Target, an acetyltransferase (GNAT) domain from Corynebacterium: MEPMDVNGGRFYARPLRDDDASALAEAASSVTSISQARAEWLSDTAYSWAVCEQTNVNAVAIARYDQKELEIVPVGDPERDLPNDPILEPKKVRDGVAEGRVFLQRWIDGFLPTYREQNG

Starting binder, a nanobody (VHH) numbered sequentially along its chain: EVQLQASGGGLVQAGGSLRLSCAASRSVESMKSMGWYRQAPGKQRELVASIFSGDVTAYPDSVKGRFAISRDNAENTVYLQMNSLKPEDTAVYYCNTLTLSNRIFWGQGTQVTVSS

A model of the two together, with the target as the first chain:
Amino acid sequence: MEPMDVNGGRFYARPLRDDDASALAEAASSVTSISQARAEWLSDTAYSWAVCEQTNVNAVAIARYDQKELEIVPVGDPERDLPNDPILEPKKVRDGVAEGRVFLQRWIDGFLPTYREQNG
Amino acid sequence: EVQLQASGGGLVQAGGSLRLSCAASRSVESMKSMGWYRQAPGKQRELVASIFSGDVTAYPDSVKGRFAISRDNAENTVYLQMNSLKPEDTAVYYCNTLTLSNRIFWGQGTQVTVSS
Repeated sequence: MEPMDVNGGRFYARPLRDDDASALAEAASSVTSISQARAEWLSDTAYSWAVCEQTNVNAVAIARYDQKELEIVPVGDPERDLPNDPILEPKKVRDGVAEGRVFLQRWIDGFLPTYREQNG
Repeated sequence: EVQLQASGGGLVQAGGSLRLSCAASRSVESMKSMGWYRQAPGKQRELVASIFSGDVTAYPDSVKGRFAISRDNAENTVYLQMNSLKPEDTAVYYCNTLTLSNRIFWGQGTQVTVSS
């Protein structure tokens, strides 16, 4: 399928881009390269994302769904404070992991059954 | 059994906007997801927007930033706001739902035509 964003509110998941290479280096993720991630999307073998906080384009977590399990791993220290807008509730990298798991699981449970019936 | 009624299609110039409606015969709160799909002649039906429980949304790159899905639980209706329309958006648009019992129901299509 075409790579797609998933918006969970305070955090969102977007397809990996070439400028995520440093985030991949800091994550113990099963994603090995950006080109692999895109090829997996297009072949429906796995789906991967950078999880980001709504005010920032930098990845705080790397997510991959391999059709069986949803892996989400922090970029660097999970206790690191994210940039704080005074209007927004303070968040850490680990909050991106936790909230990312919730909204990506909803996408897996809500979208994929419909996609597979249409394309099965 | 869920019945879905899609409406709001029409003819619009490039750069214009349309709002599609999908009225459901049952509470939209009882759905795992609702989505909008489109099919152009000779092409496969493709996703353009989804909304899940907790108002989580998903969009493919081809429409993100231009299309917005929303729902009104009081009216049992899901909307698709389409902005900055392009001739490539010309298609029949369908809504669907995935119920809590994992049943999928489709609405009838509404034609959207974007002239250059």

The site combined a strand near the target's N-terminus, M4 to N7, with a helical surface running from F103 to N119. In the starting design, binder T57 and Y59 paired backbone to backbone with target N7 and D5. Binder F52 lay against target R106, W107, G110 and F111, while CDR3 and the framework covered the helical surface further along. All structures and binding outcomes here were computed, not measured.

The first mutant combined M31F in CDR1 with S101A in CDR3, and its predicted affinity turned out higher than that of the start. Neither position made steady contact with the target before or after, so the contacts did not explain the gain. Both changes were carried forward in the running best.

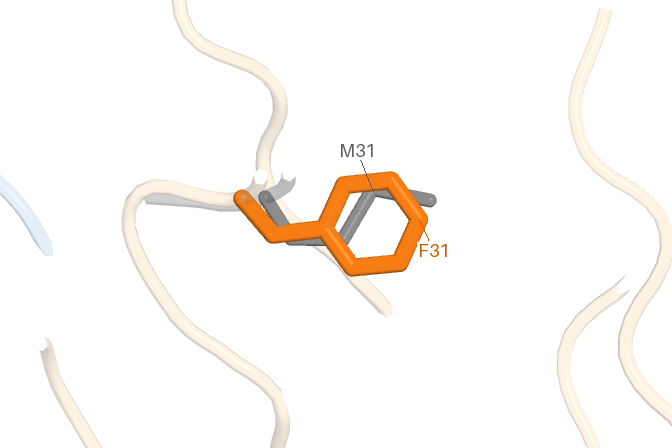
M31F, with the old side chain gray and the new one orange; target residues, blue in close-ups, are too distant to appear. The close-ups each come from a single predicted structure, whose polar contacts are dashed; only those that persist from model to model count as bonds in the text.

The binder with G54H and T57N, both in CDR2, was predicted to underperform the running best by a wide margin. It adopted a different pose, in which position 54 lost its faint contact with target R106 and N57 only grazed target N7. Losing the backbone pairing with that strand may have contributed.

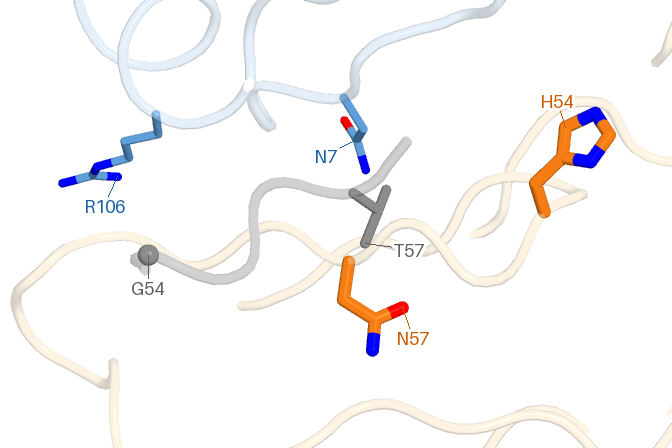
T57N and G54H with target N7 and R106.

With G54I and the CDR3 change R103K in place, the modelled binder plausibly bound worse. Neither new residue held a steady contact, and neighboring S53 lost its backbone hydrogen bond to target R106. Both replacements of G54 suggested that the loop needed glycine's small size or flexibility, though neither was tested alone.

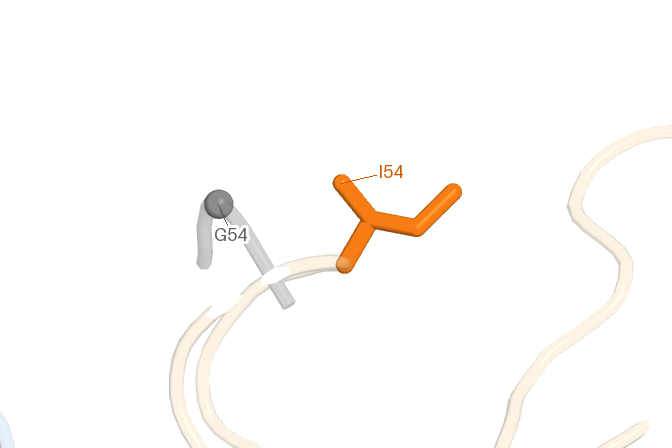
G54I, with no target residue near enough to be drawn.

According to the model, M34V in CDR1 and S53P in CDR2 likely enhanced binding. Position 34 had no steady target contact in either form. P53 packed against target R106, where serine had made a backbone hydrogen bond. Proline may have stiffened the loop in a useful shape, but its share could not be separated from valine's. Both changes joined the running best.

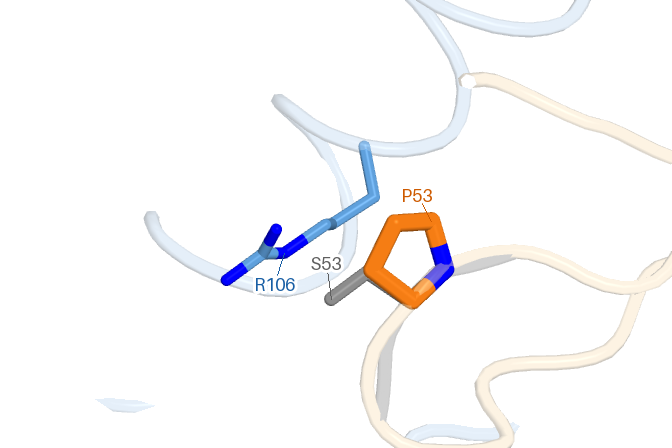
S53P beside target R106.

The pair S50Y in CDR2 and N96R in CDR3 severely compromised predicted affinity. The original residues had lightly brushed target F111 and T114, respectively. In the altered pose, Y50 rested on target T55 and R96 hydrogen-bonded to that residue's backbone, suggesting that the original interface lacked room for one or both larger side chains.

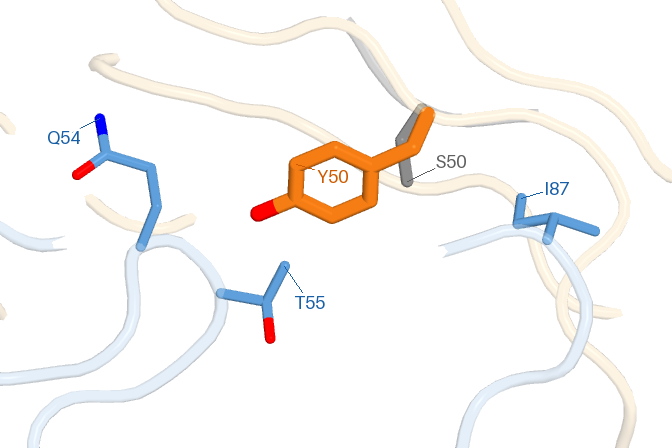
S50Y with target Q54, T55 and I87.

Making the changes S33Y in CDR1 and T57K left the binder's predicted hold far looser. S33 had nestled against target G110 and hydrogen-bonded to its backbone, while T57 had paired with target N7. The mutant could not be placed reliably. A glycine lets a partner come very close to a helix, so tyrosine may have been too bulky there.

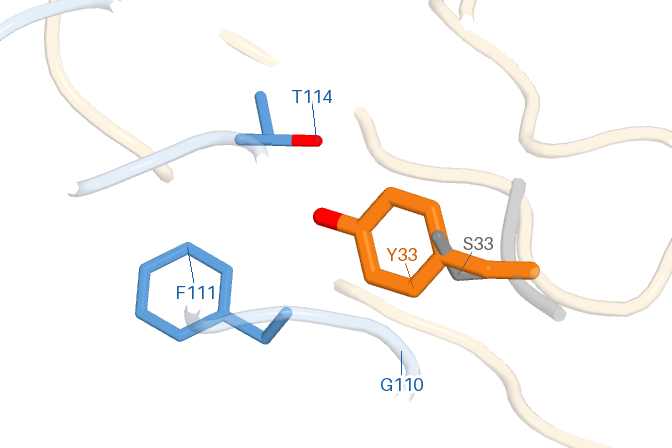
S33Y overlaid on the earlier pose, with target G110, F111 and T114.

Computed affinity following P53Y and T57F turned out far lower. Y53 still lay against target R106 and added a backbone hydrogen bond, F57 kept the pairing with target N7, and binder S62 gained a hydrogen bond to target E2. These contacts did not account for the loss.

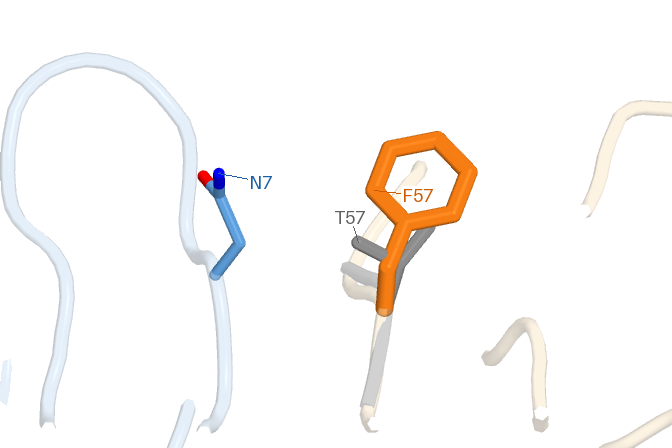
T57F beside target N7.

The mutant carrying K32Y in CDR1 and T57N was expected to underperform the running best. K32 had skimmed target D109 and G110, whereas Y32, in a different pose, hydrogen-bonded to target D5 and leaned on target Y12. N57 again lost the backbone pairing with target N7. Threonine's β-branched side chain favors extended strands, which may be why it suited this position.

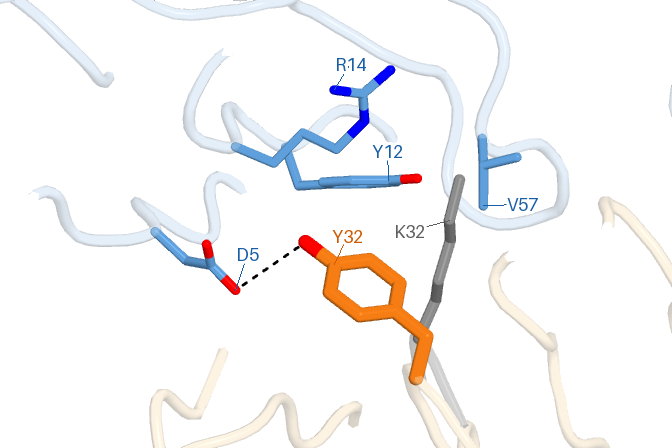
K32Y with target D5, Y12, R14 and V57.

With S33L and the CDR3 change L98A, the binder plausibly bound far worse in the model, and no dependable pose emerged. Leucine could not offer serine's hydroxyl to the backbone of target G110, and alanine removed most of a side chain that had covered target G110 and P113. Either could have disrupted this closely fitted patch.

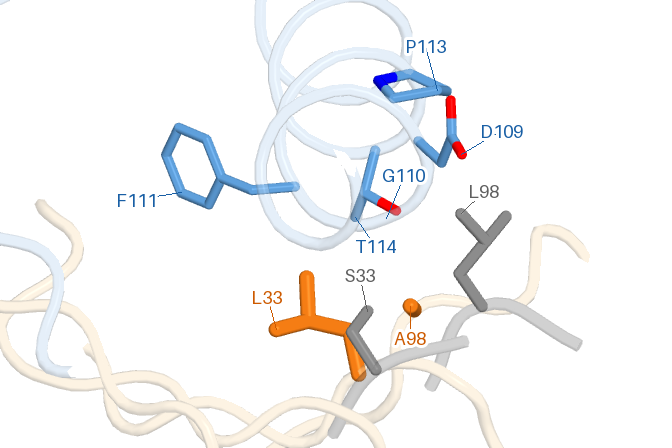
L98A and S33L with target D109, G110, F111, P113 and T114.

The prediction for F31M and P53S, both returns to starting residues, was that they likely diminished binding. M31 made no steady contact. S53 replaced proline's packing with hydrogen bonds to target R106, and binder Y37 similarly traded packing for a hydrogen bond to target T114. The result implied that F31, P53 or both had contributed to the earlier gains.

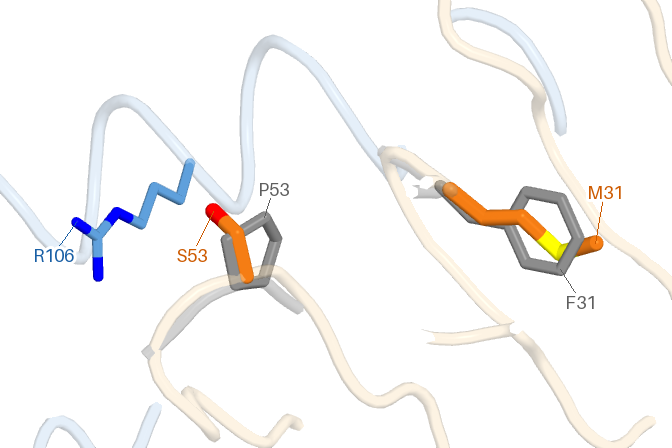
P53S and F31M with target R106.

Together, P53S and the CDR2 change V56F sharply reduced modelled affinity. S53 regained its backbone hydrogen bond to target R106. Where V56 had rested on target F103, F56 also reached target G8, V102 and R106. The broader contact may have come with crowding, though the loss of proline confounded that reading.

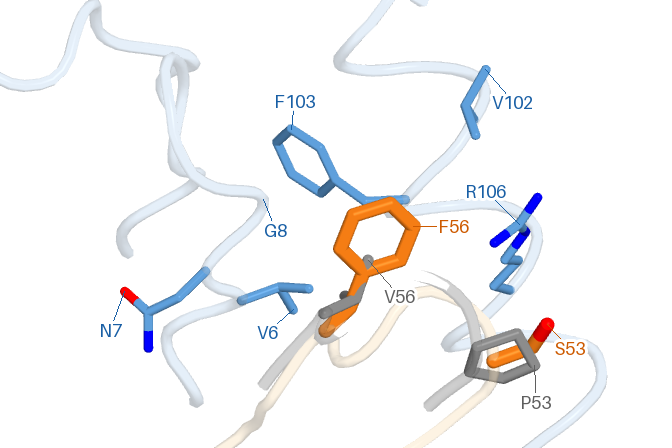
V56F and P53S with target G8, V102, F103, R106 and nearby residues.

After F52Y in CDR2 and I104R in CDR3, the computed hold on the target was far looser, with no trustworthy pose. F52 had sat among target R106, W107, G110 and F111, and I104 against target T114 and E117. An added hydroxyl or a long charged side chain may have spoiled this packing, even with target E117 available as a partner for arginine.

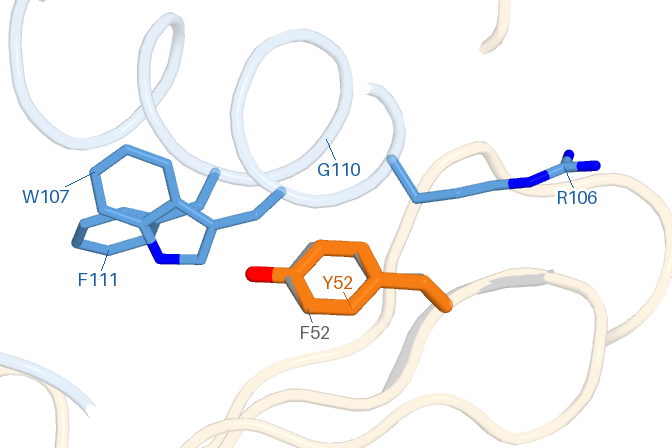
F52Y overlaid on the earlier pose, with target R106, W107, G110 and F111.

Predicted affinity following D55W in CDR2 and N96E turned out about unchanged. Binder position 55 only grazed target N7 with either side chain, which probably left room for tryptophan. E96 turned a marginal contact with target T114 into packing and a hydrogen bond, but the pair brought no net benefit and was not kept.

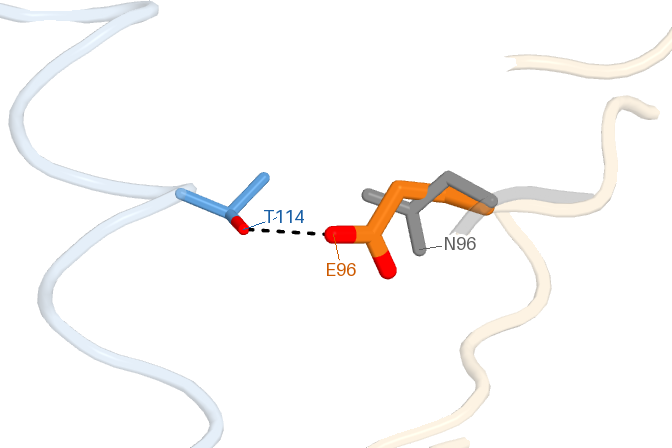
N96E beside target T114.

The binder with Y59A in CDR2 and I104V roughly matched the running best in predicted binding, without replacing it. A59 retained the backbone pairing with target D5, suggesting that the ring was dispensable. V104 kept target T114 but lost E117. Elsewhere, binder A58 gained packing against target M4, while binder Y37 and W106 lost theirs against target T114 and Q118, respectively.

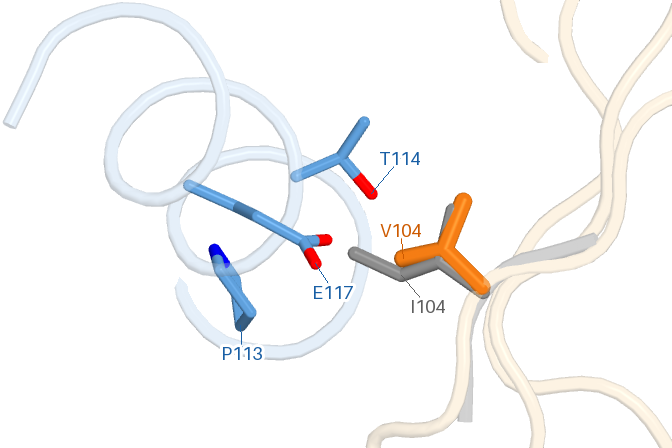
I104V with target P113, T114 and E117.

With Y59P and I104V in place, the modelled binder plausibly bound far worse, and its pose was uncertain. This mutant differed from the previous one only at position 59, which isolated proline as the cause. Proline lacks an amide hydrogen and restricts the backbone, so it probably broke the pairing with target D5.

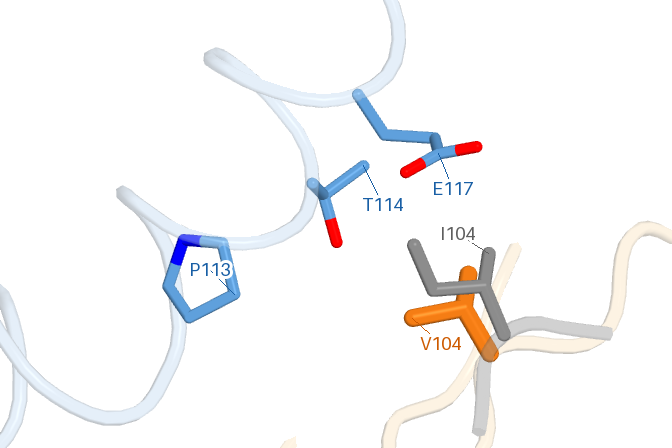
I104V overlaid on the earlier pose, with target P113, T114 and E117.

By the model's account, Y59S and I104L likely had little effect on binding, and the running best stood. S59 preserved the backbone bond to target D5, L104 touched target T114 but not E117, and binder A58 again picked up target M4. This supported the view that position 59 worked through its main chain.

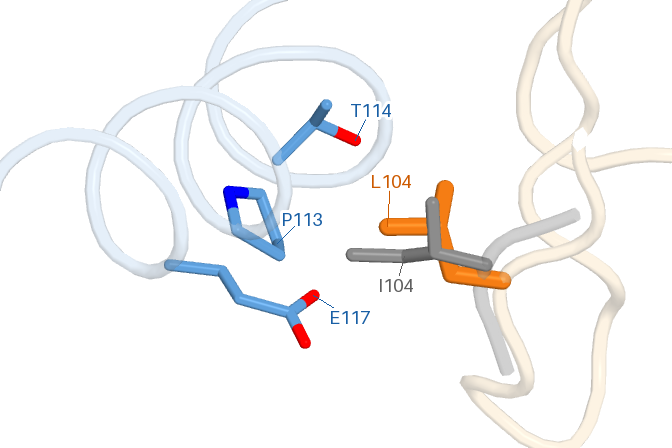
I104L with target P113, T114 and E117.

The changes F52T and D55S heavily compromised expected affinity and left the binder without a reliable placement. Threonine could hardly fill the space the phenyl ring had occupied beside target W107 and F111. Since binder position 55 had only brushed target N7 and had accommodated tryptophan, F52T was the likelier cause.

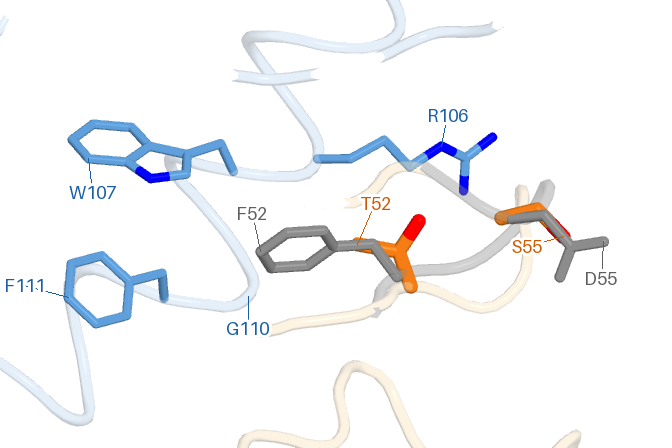
F52T and D55S overlaid on the earlier pose, with target R106, W107, G110 and F111.

Introducing F52Y and D55T made the predicted hold far looser. Y52 met the same target residues as phenylalanine, binder T55 still skimmed target N7, and binder Y37 exchanged packing for a hydrogen bond to target T114. The contacts explained little, although burying a hydroxyl in a largely nonpolar patch would fit both mutants containing F52Y.

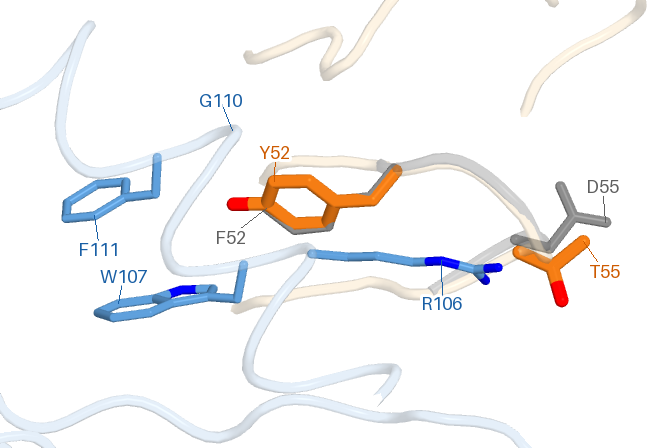
F52Y and D55T with target R106, W107, G110 and F111.

The best design overall carried M31F, M34V, S53P and S101A, had a confidently modelled interface, and was predicted to bind far better than the start: EVQLQASGGGLVQAGGSLRLSCAASRSVESFKSVGWYRQAPGKQRELVASIFPGDVTAYPDSVKGRFAISRDNAENTVYLQMNSLKPEDTAVYYCNTLTLANRIFWGQGTQVTVSS

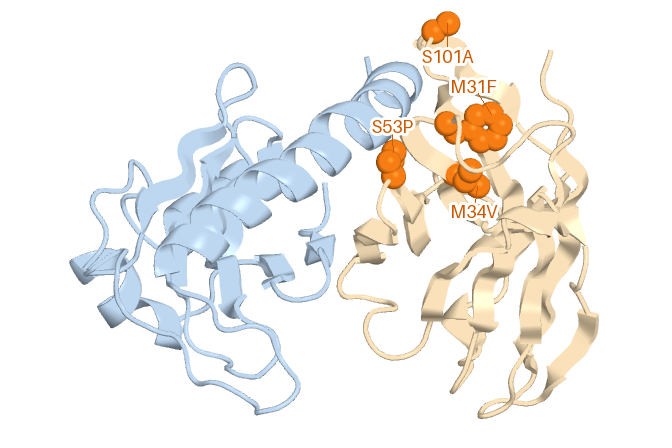
The whole final complex, with the target pale blue, the binder pale orange and side chains that differ from the start as orange spheres.

The predictions favored a binder that paired with the target's strand while fitting closely against its helical surface. On the strand, binder positions 57 and 59 supplied backbone bonds to target N7 and D5, supported by binder A58 against target V6 and a salt bridge from binder K64 to target D5. Threonine was the safest choice at 57, since every mutant replacing it fared worse, always alongside another change. Position 59 accepted tyrosine, alanine or serine, but not proline.

On the helical surface, the favored design had phenylalanine at binder 52, a small hydrogen-bonding serine at 33 facing target G110, and leucine at 98 over target P113. It kept CDR2 compact with P53, G54 and V56. Binder position 104 tolerated isoleucine, valine or leucine, and 55 appeared permissive. Because changes came in pairs, most of these preferences remained inferences. The predictions argued against a polar group at binder 52, against bulk at 33, 50, 54 or 56, and against treating added contacts as evidence of tighter binding.